The target is a PqqD family protein from Thermodesulfobacteriota.

Target sequence: MKDTQKPIVNTTYTVEKFDDEILLYTEAGTQAVYLNDTAHTVWLLCKEDMTVGQMVQYLEQQYPEQQKLIRGDVTGALETLLENGVIGFTDED

Starting minibinder sequence: SNEEEVEEARRAFFRLLIVGETLLEKLVEEFRRGDPTAREQIERIDRKVAEGIESYRAFLREKGASMSEEDRRRLEEFLRNFEEKLREIQ

A model of the two together, with the target as the first chain:
């Protein structure tokens, strides 16, 4: 996963709230996707036309006390979203 | 129309089942890790799913509709999987 890559959101997913938890649901799927707080934040940023590097920089600025953890958290969340078909990438250079 | 209402209810019902099962899987894992709030959350989900099933059956009766054989089999498979996960926290 490179900092120049830009996630593209699969727009068939909708947000479902159940008992204060957040999940993504699509009618074509056989499973919902659970989002913890970090994954929910990253998913929202994916809709902002940002590269991976821009997301990391943005979040490092918003949470300076957590800078050492941000990259790992962002890339972990993006891998989960990718594995579940919630996002894709178009730029692999 | 009546057909649109039935189809919308069907989609909402299976959405409830899928979302509920996904959250149950997550909560069973949290229970295994010792989260003290997990059992109560699991019990709430169980009640909401059970209520959703009964509401859907009652809705179909009121509309003179029934589940297809495919949908009945899907619900039966869901219930088996759901109950199996619930047994893991007994």
């Amino acid at each position: 996963m490179k900092d120049t890559q830009k996630p593209i959101v699969n727009t068939t997913y909708t947000v479902e709230k159940f008992d204060d938890e957040i999940l993504l649901y699509t009618e074509a799927g056989t499973q919902a996707v659970y989002l913890n707080d970090t994954a929910h934040t990253v998913w929202l940023l994916c809709k902002e036309d940002m590269t991976v590097g821009q997301m990391v920089q943005y979040l490092e600025q918003q949470y300076p006390e957590q800078q050492k953890l941000i990259r790992g958290d962002v890339t972990g969340a993006l891998e989960t979203l990718l594995e579940n078909g919630v996002i894709g990438f178009t730029d692999e250079d | 129309s009546n057909e649109e209402e039935v189809e919308e209810a069907r989609r909402a019902f299976f959405r409830l089942l899928i979302v509920g099962e996904t959250l149950l899987e997550k909560l069973v894992e949290e229970f295994r890790r010792g989260d003290p709030t997990a059992r109560e959350q699991i019990e709430r989900i169980d009640r909401k799913v059970a209520e959703g099933i009964e509401s859907y059956r009652a809705f179909l009766r009121e509309k003179g509709a029934s589940m297809s054989e495919e949908d009945r089999r899907r619900l039966e498979e869901f219930l088996r999987n759901f109950e199996e996960k619930l047994r893991e926290i007994q």

All structures and outcomes here are computed predictions, plausible but untested by experiment.

Q: Rate the binder substitution I18->Y for predicted binding: helps, hurts, or neutral?

A: It hurts. On the binder's first helix, I18 rests against target Y25, Q31 and A32. Tyrosine keeps Y25 but trades the other two for T30, suggesting that the large ring fits this patch of strands less well. The starting design remains the parent, the best design so far and the basis of the next mutant.

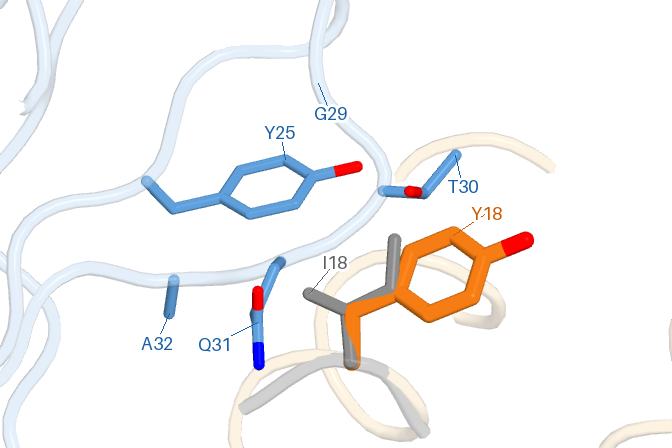
I18->Y, with the old side chain gray, the new one orange, and target residues including Y25, T30, Q31 and A32 blue. These views use one predicted model apiece and draw its polar contacts as dashes; the text goes by what most predictions agree on, which may be fewer bonds.

Q: In what direction, if any, would T22->L move predicted binding?

A: Sharply downward. T22, on the first helix, sits against target L23 and A32 and hydrogen-bonds to the A32 backbone. The mutant cannot be placed reliably on the target, so its contacts are unknown, but leucine may be too large so close to the strand.

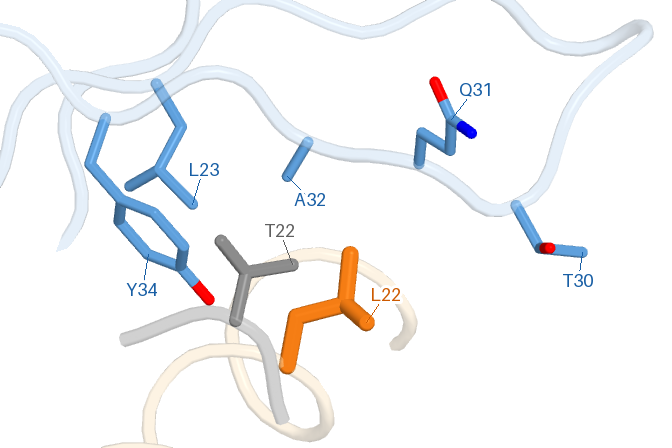
T22->L beside target L23, A32 and Y34.

Q: Is the design expected to bind worse than the parent after Q41->R?

A: No, it is predicted to bind better. On the second helix, Q41 only grazes target E21, whereas arginine forms a salt bridge with it, the likely source of the gain. Binder I18 and L23 also pick up packing, although T22 loses its hydrogen bond. This mutant becomes the parent.

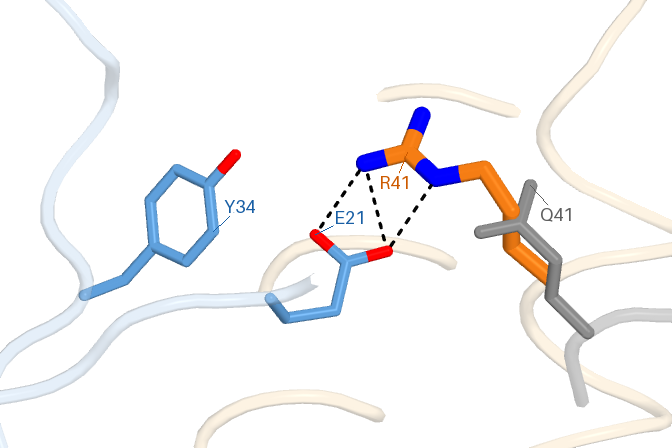
Q41->R beside target E21 and Y34.

Q: Claim: the V49->D mutant is a better predicted binder than the parent. Agree or disagree?

A: Disagree; it is predicted to bind worse. Both side chains at this second-helix position only brush target F18. Elsewhere, binder T22 regains its hydrogen bond and binder L23 parts from target L23. These shifts offer no clear explanation, though a charge may be unwelcome near the nonpolar F18 ring.

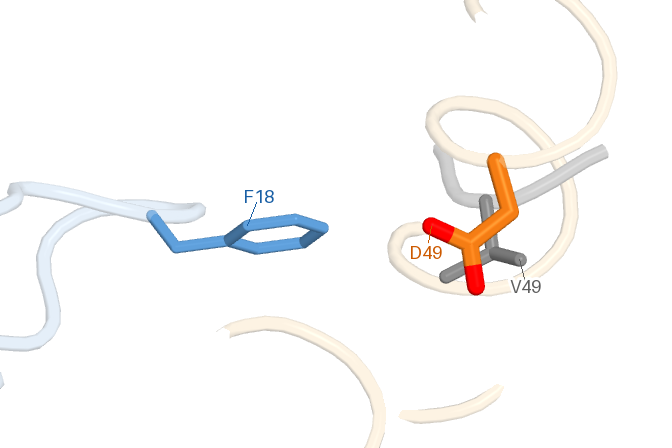
V49->D beside target F18.

Q: Say R41->Y goes into the binder. Gain, loss, or no real change in modelled binding?

A: Loss. Tyrosine lies against target D19 and E21 but gives up the salt bridge to E21, and binder I18 loses touch with target T30. This acidic patch appears to prefer a positive charge to an aromatic ring, and R41 stays.

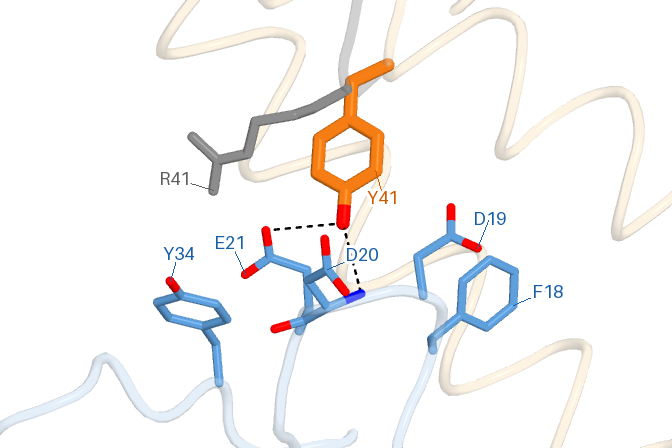
R41->Y beside target D19, D20 and E21.

Q: Going by the predictions, should binder L23->V be avoided?

A: Not necessarily; it's neutral. This first-helix leucine touches target F18, E21, L23 and Y34, and valine keeps all but Y34. Binder R44 and V49 gain packing while R11 loses its salt bridge. The position seems to tolerate a smaller side chain, but the parent is unchanged.

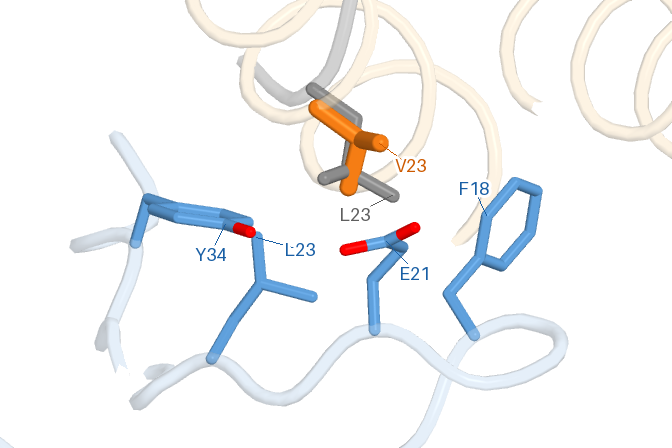
Binder L23->V beside target F18, E21, L23 and Y34.

Q: How does R15->M rate for computed binding: helpful, harmful, or neutral?

A: Neutral. R15, on the first helix, lies along target E16 and Y25 and forms a salt bridge with E16. Methionine preserves the packing without the charge, which suggests that the bridge adds little. The parent keeps R15.

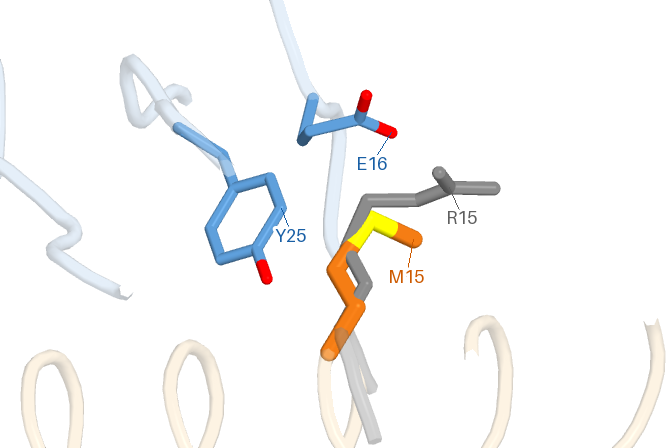
R15->M beside target E16 and Y25.

Q: Which way, if any, would R11->K/R44->K move predicted binding?

A: Neither way; it stays about level. R11 on the first helix pairs with target E27, and R44 on the second with target D19. The shorter lysines hardly reach these loop residues. Both salt bridges thus seem dispensable, perhaps because water competes for such charges. Neither substitution is kept.

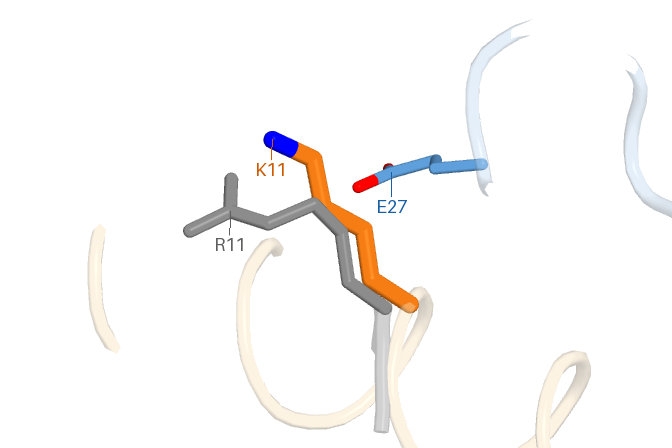
R11->K beside target E27.

Q: Is the R44->N mutant a worse predicted binder than the parent?

A: No, it comes out about the same. Asparagine replaces the salt bridge to target D19 with a hydrogen bond, so a neutral polar group appears sufficient here. The parent retains R44.

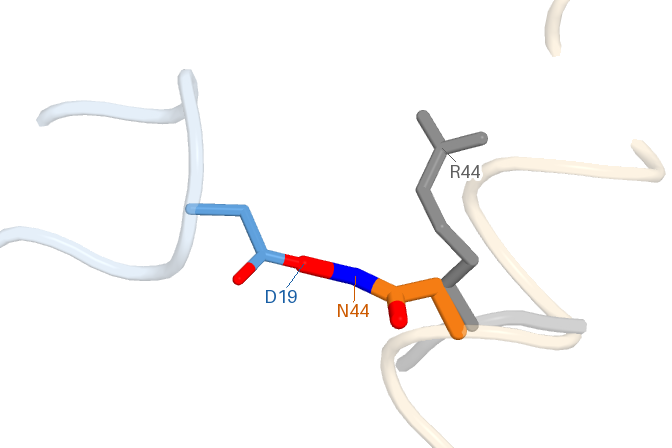
R44->N beside target D19.

Q: Claim: V19->L/L23->W improves on the parent's modelled binding. Agree or disagree?

A: Disagree; modelled binding weakens. On the first helix, V19 nestles among target E16, F18, L23 and Y25, and in this mutant leucine misses Y25. Tryptophan keeps target F18, E21 and Y34 but loses target L23. New hydrogen bonds from binder T22 and E25 do not make up the difference. Enlarging both neighbours may crowd the interface, though neither can be blamed alone.

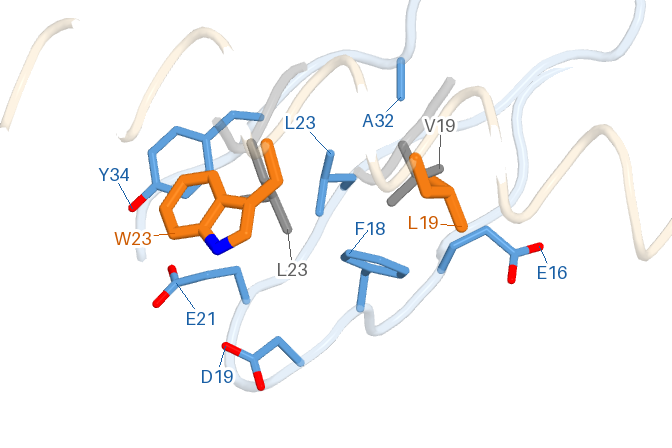
Binder V19->L/L23->W beside target E16, F18, E21, L23 and Y34.

Q: Suppose the binder carries R11->Y/K48->H. Is the prediction a gain, a loss, or no real change in binding?

A: A loss. Tyrosine gives up R11's packing and salt bridge with target E27 and finds no lasting partner. On the second helix, K48 leans on target F18 and D19, while histidine keeps only F18. Either substitution could be responsible, as could removing two positive charges opposite an acidic surface.

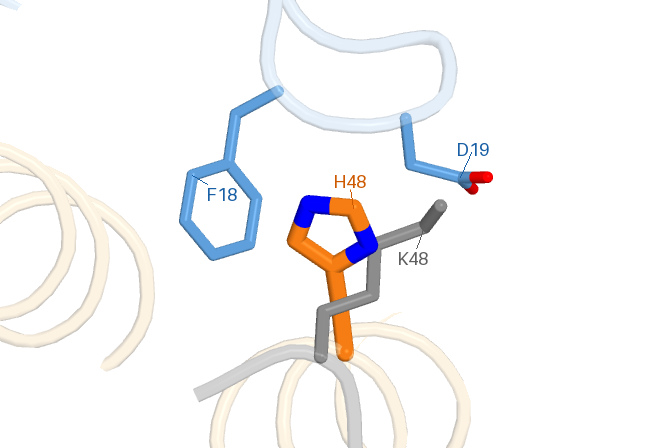
K48->H beside target F18 and D19.

Q: Should T22->W be avoided?

A: Yes, predicted binding drops steeply. The parent's threonine fits against target L23 and A32, while the mutant has no dependable bound arrangement. Leucine fares similarly, so limited room is the likely cause. The threonine's hydrogen bond is a poorer explanation, since this parent already lacks it.

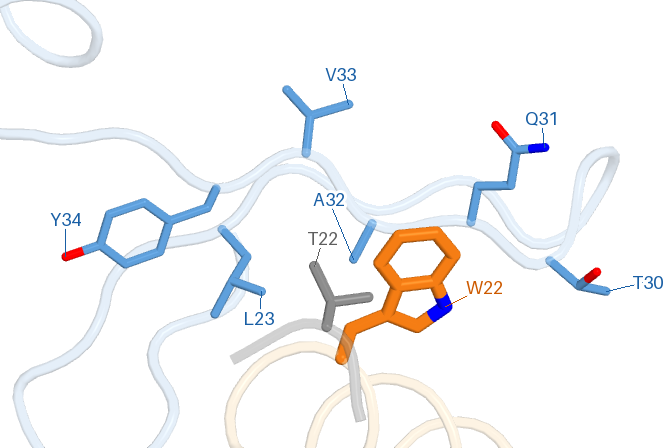
T22->W beside target L23, A32 and V33.

Q: Rate K26->Y for predicted binding: helps, hurts, or neutral?

A: It helps. At this first-helix position, lysine and tyrosine both rest on target Y34, so the identity of the partner does not explain the gain. An aromatic ring may give Y34 a broader, more rigid surface than a flexible lysine does. This mutant, carrying R41 and Y26, becomes the parent.

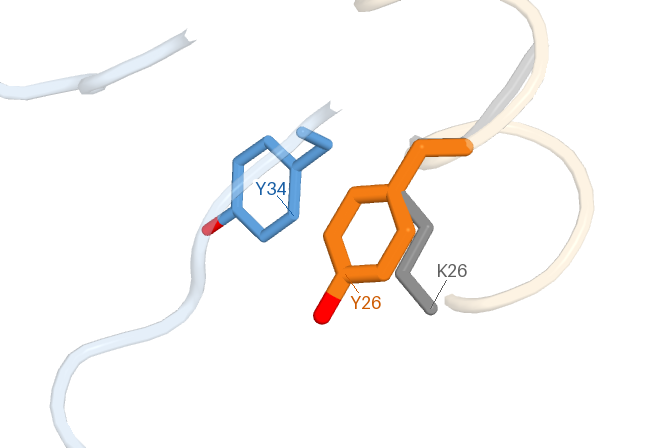
K26->Y beside target Y34.

Q: In what direction, if any, would R41->K shift computed binding?

A: No direction; it roughly stays put. Lysine preserves the salt bridge with target E21. Since glutamine and tyrosine both trail arginine, positive charge appears to be what counts here. R41 remains in the parent.

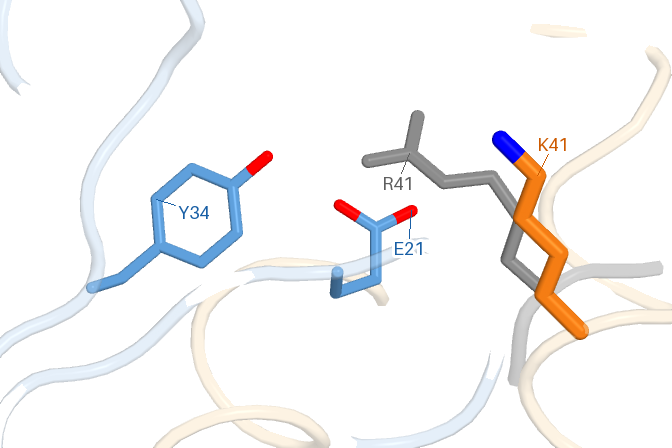
R41->K beside target E21 and Y34.

Q: Does R15->I leave the design a worse binder than the parent?

A: Yes, it is predicted to bind worse. Isoleucine still touches target E16 and Y25, but the salt bridge goes and binder V19 loses contact with Y25. Methionine drops the same bridge without penalty, so shape is the likelier cause: isoleucine branches near the backbone and may disturb nearby packing.

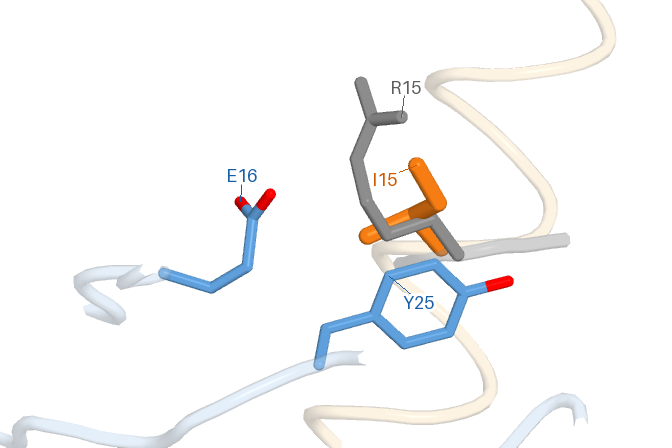
R15->I beside target E16 and Y25.

Q: Claim: R15->M, now made alongside Y26, beats the parent in predicted binding. Agree or disagree?

A: Disagree; it's about equal. Methionine again lies against target E16 and Y25 without a salt bridge, and binder V19 slips away from E16. A long, flexible side chain seems to serve here, charged or not. The parent stands.

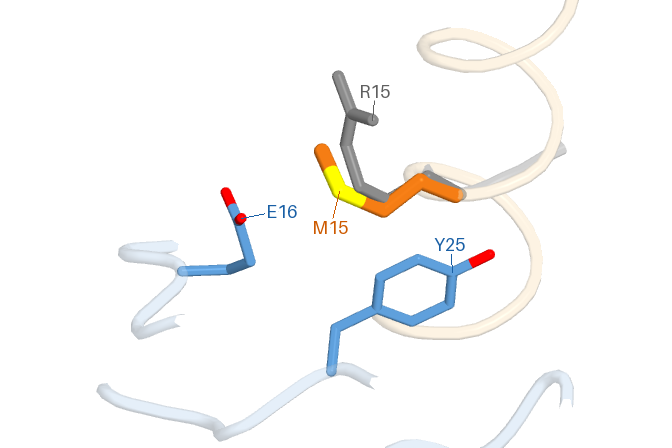
R15->M beside target E16 and Y25.

Q: Say V19->L/L23->A is built into the binder. Gain, loss, or no real change in expected binding?

A: Gain. L19 keeps valine's partners, target E16, F18, L23 and Y25, while A23 gives up leucine's packing and only skims target L23 and Y34. Binder T22 now reaches target V33, L27 reaches E21, and R44 settles against D19, although R15 and K48 lose salt bridges.

Given the earlier result for L19 with W23, a small residue at binder position 23 may make room for a larger one a helical turn away. Neither substitution is tested alone, so the credit goes to the pair, and both enter the parent.

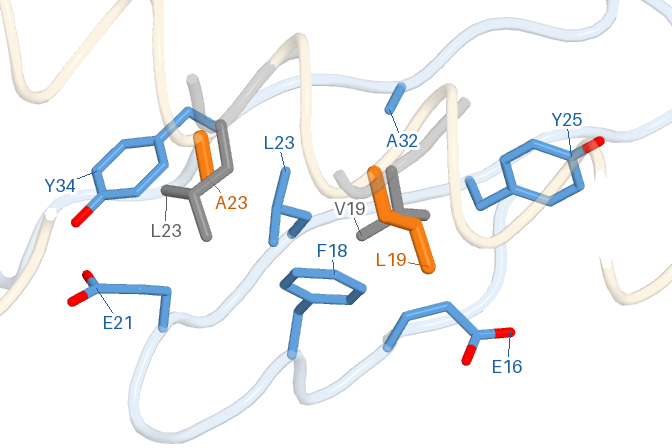
Binder V19->L/L23->A beside target E16, F18, L23, Y25 and Y34.

Q: Should L19->F/G20->Y be avoided?

A: Yes, modelled binding falls a long way. In the parent, L19 sits among target E16, F18, L23 and Y25, and the adjacent G20 scarcely meets F18. No trustworthy placement emerges for the mutant. Two added rings may keep the first helix from seating, but their effects cannot be separated.

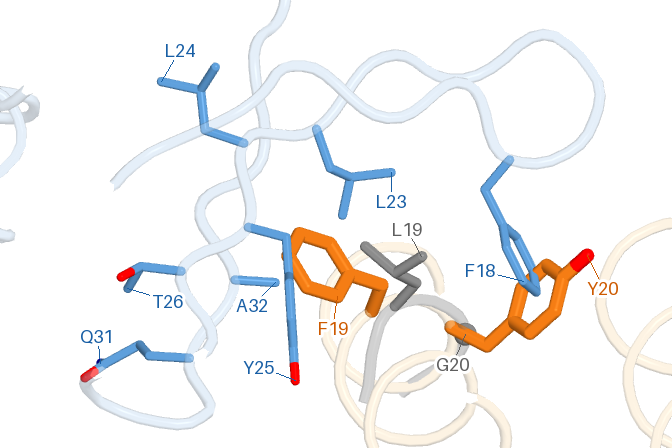
L19->F/G20->Y laid onto the parent's pose, beside target F18, L23, Y25 and A32.

The best design overall carries V19->L/L23->A/K26->Y/Q41->R. Its interface is modelled with confidence, and it is predicted to bind far better than the start.

Final sequence: SNEEEVEEARRAFFRLLILGETALEYLVEEFRRGDPTARERIERIDRKVAEGIESYRAFLREKGASMSEEDRRRLEEFLRNFEEKLREIQ

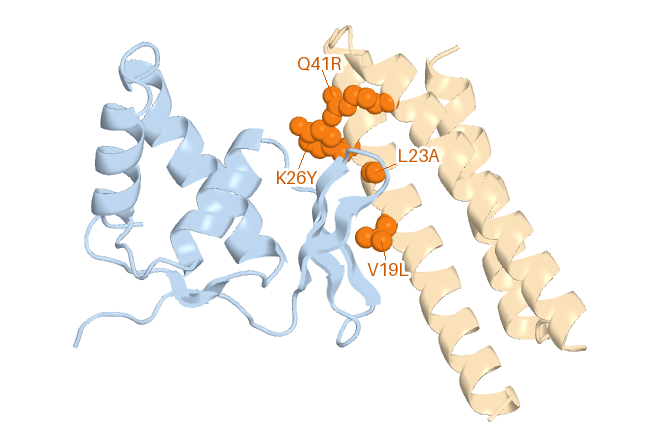
The final complex, with the target pale blue, the binder pale orange, and side chains that differ from the start as orange spheres.

The predictions favor a binder whose first helix lays moderately sized nonpolar side chains across the target's strands. Binder L16, I18 and L19 together cover target F18, L23, Y25 and the region around Q31, while I45, K48 and V49 meet F18 from the second helix. Position 22 favors a compact threonine, and leucine at 19 does well paired with alanine at 23.

Around this core, the predictions favor tyrosine at binder position 26, which in the final model rests on target Y34 and hydrogen-bonds to N36, and arginine or lysine at 41, facing target E21. Position 15 suits a long, flexible side chain, while the salt bridges from binder positions 11, 15 and 44 appear optional.

They argue most strongly against bulky residues at binder position 22 and paired aromatics at 19 and 20. They also disfavor tyrosine at 18 or 41, isoleucine at 15, aspartate at 49, and the combinations V19->L/L23->W and R11->Y/K48->H.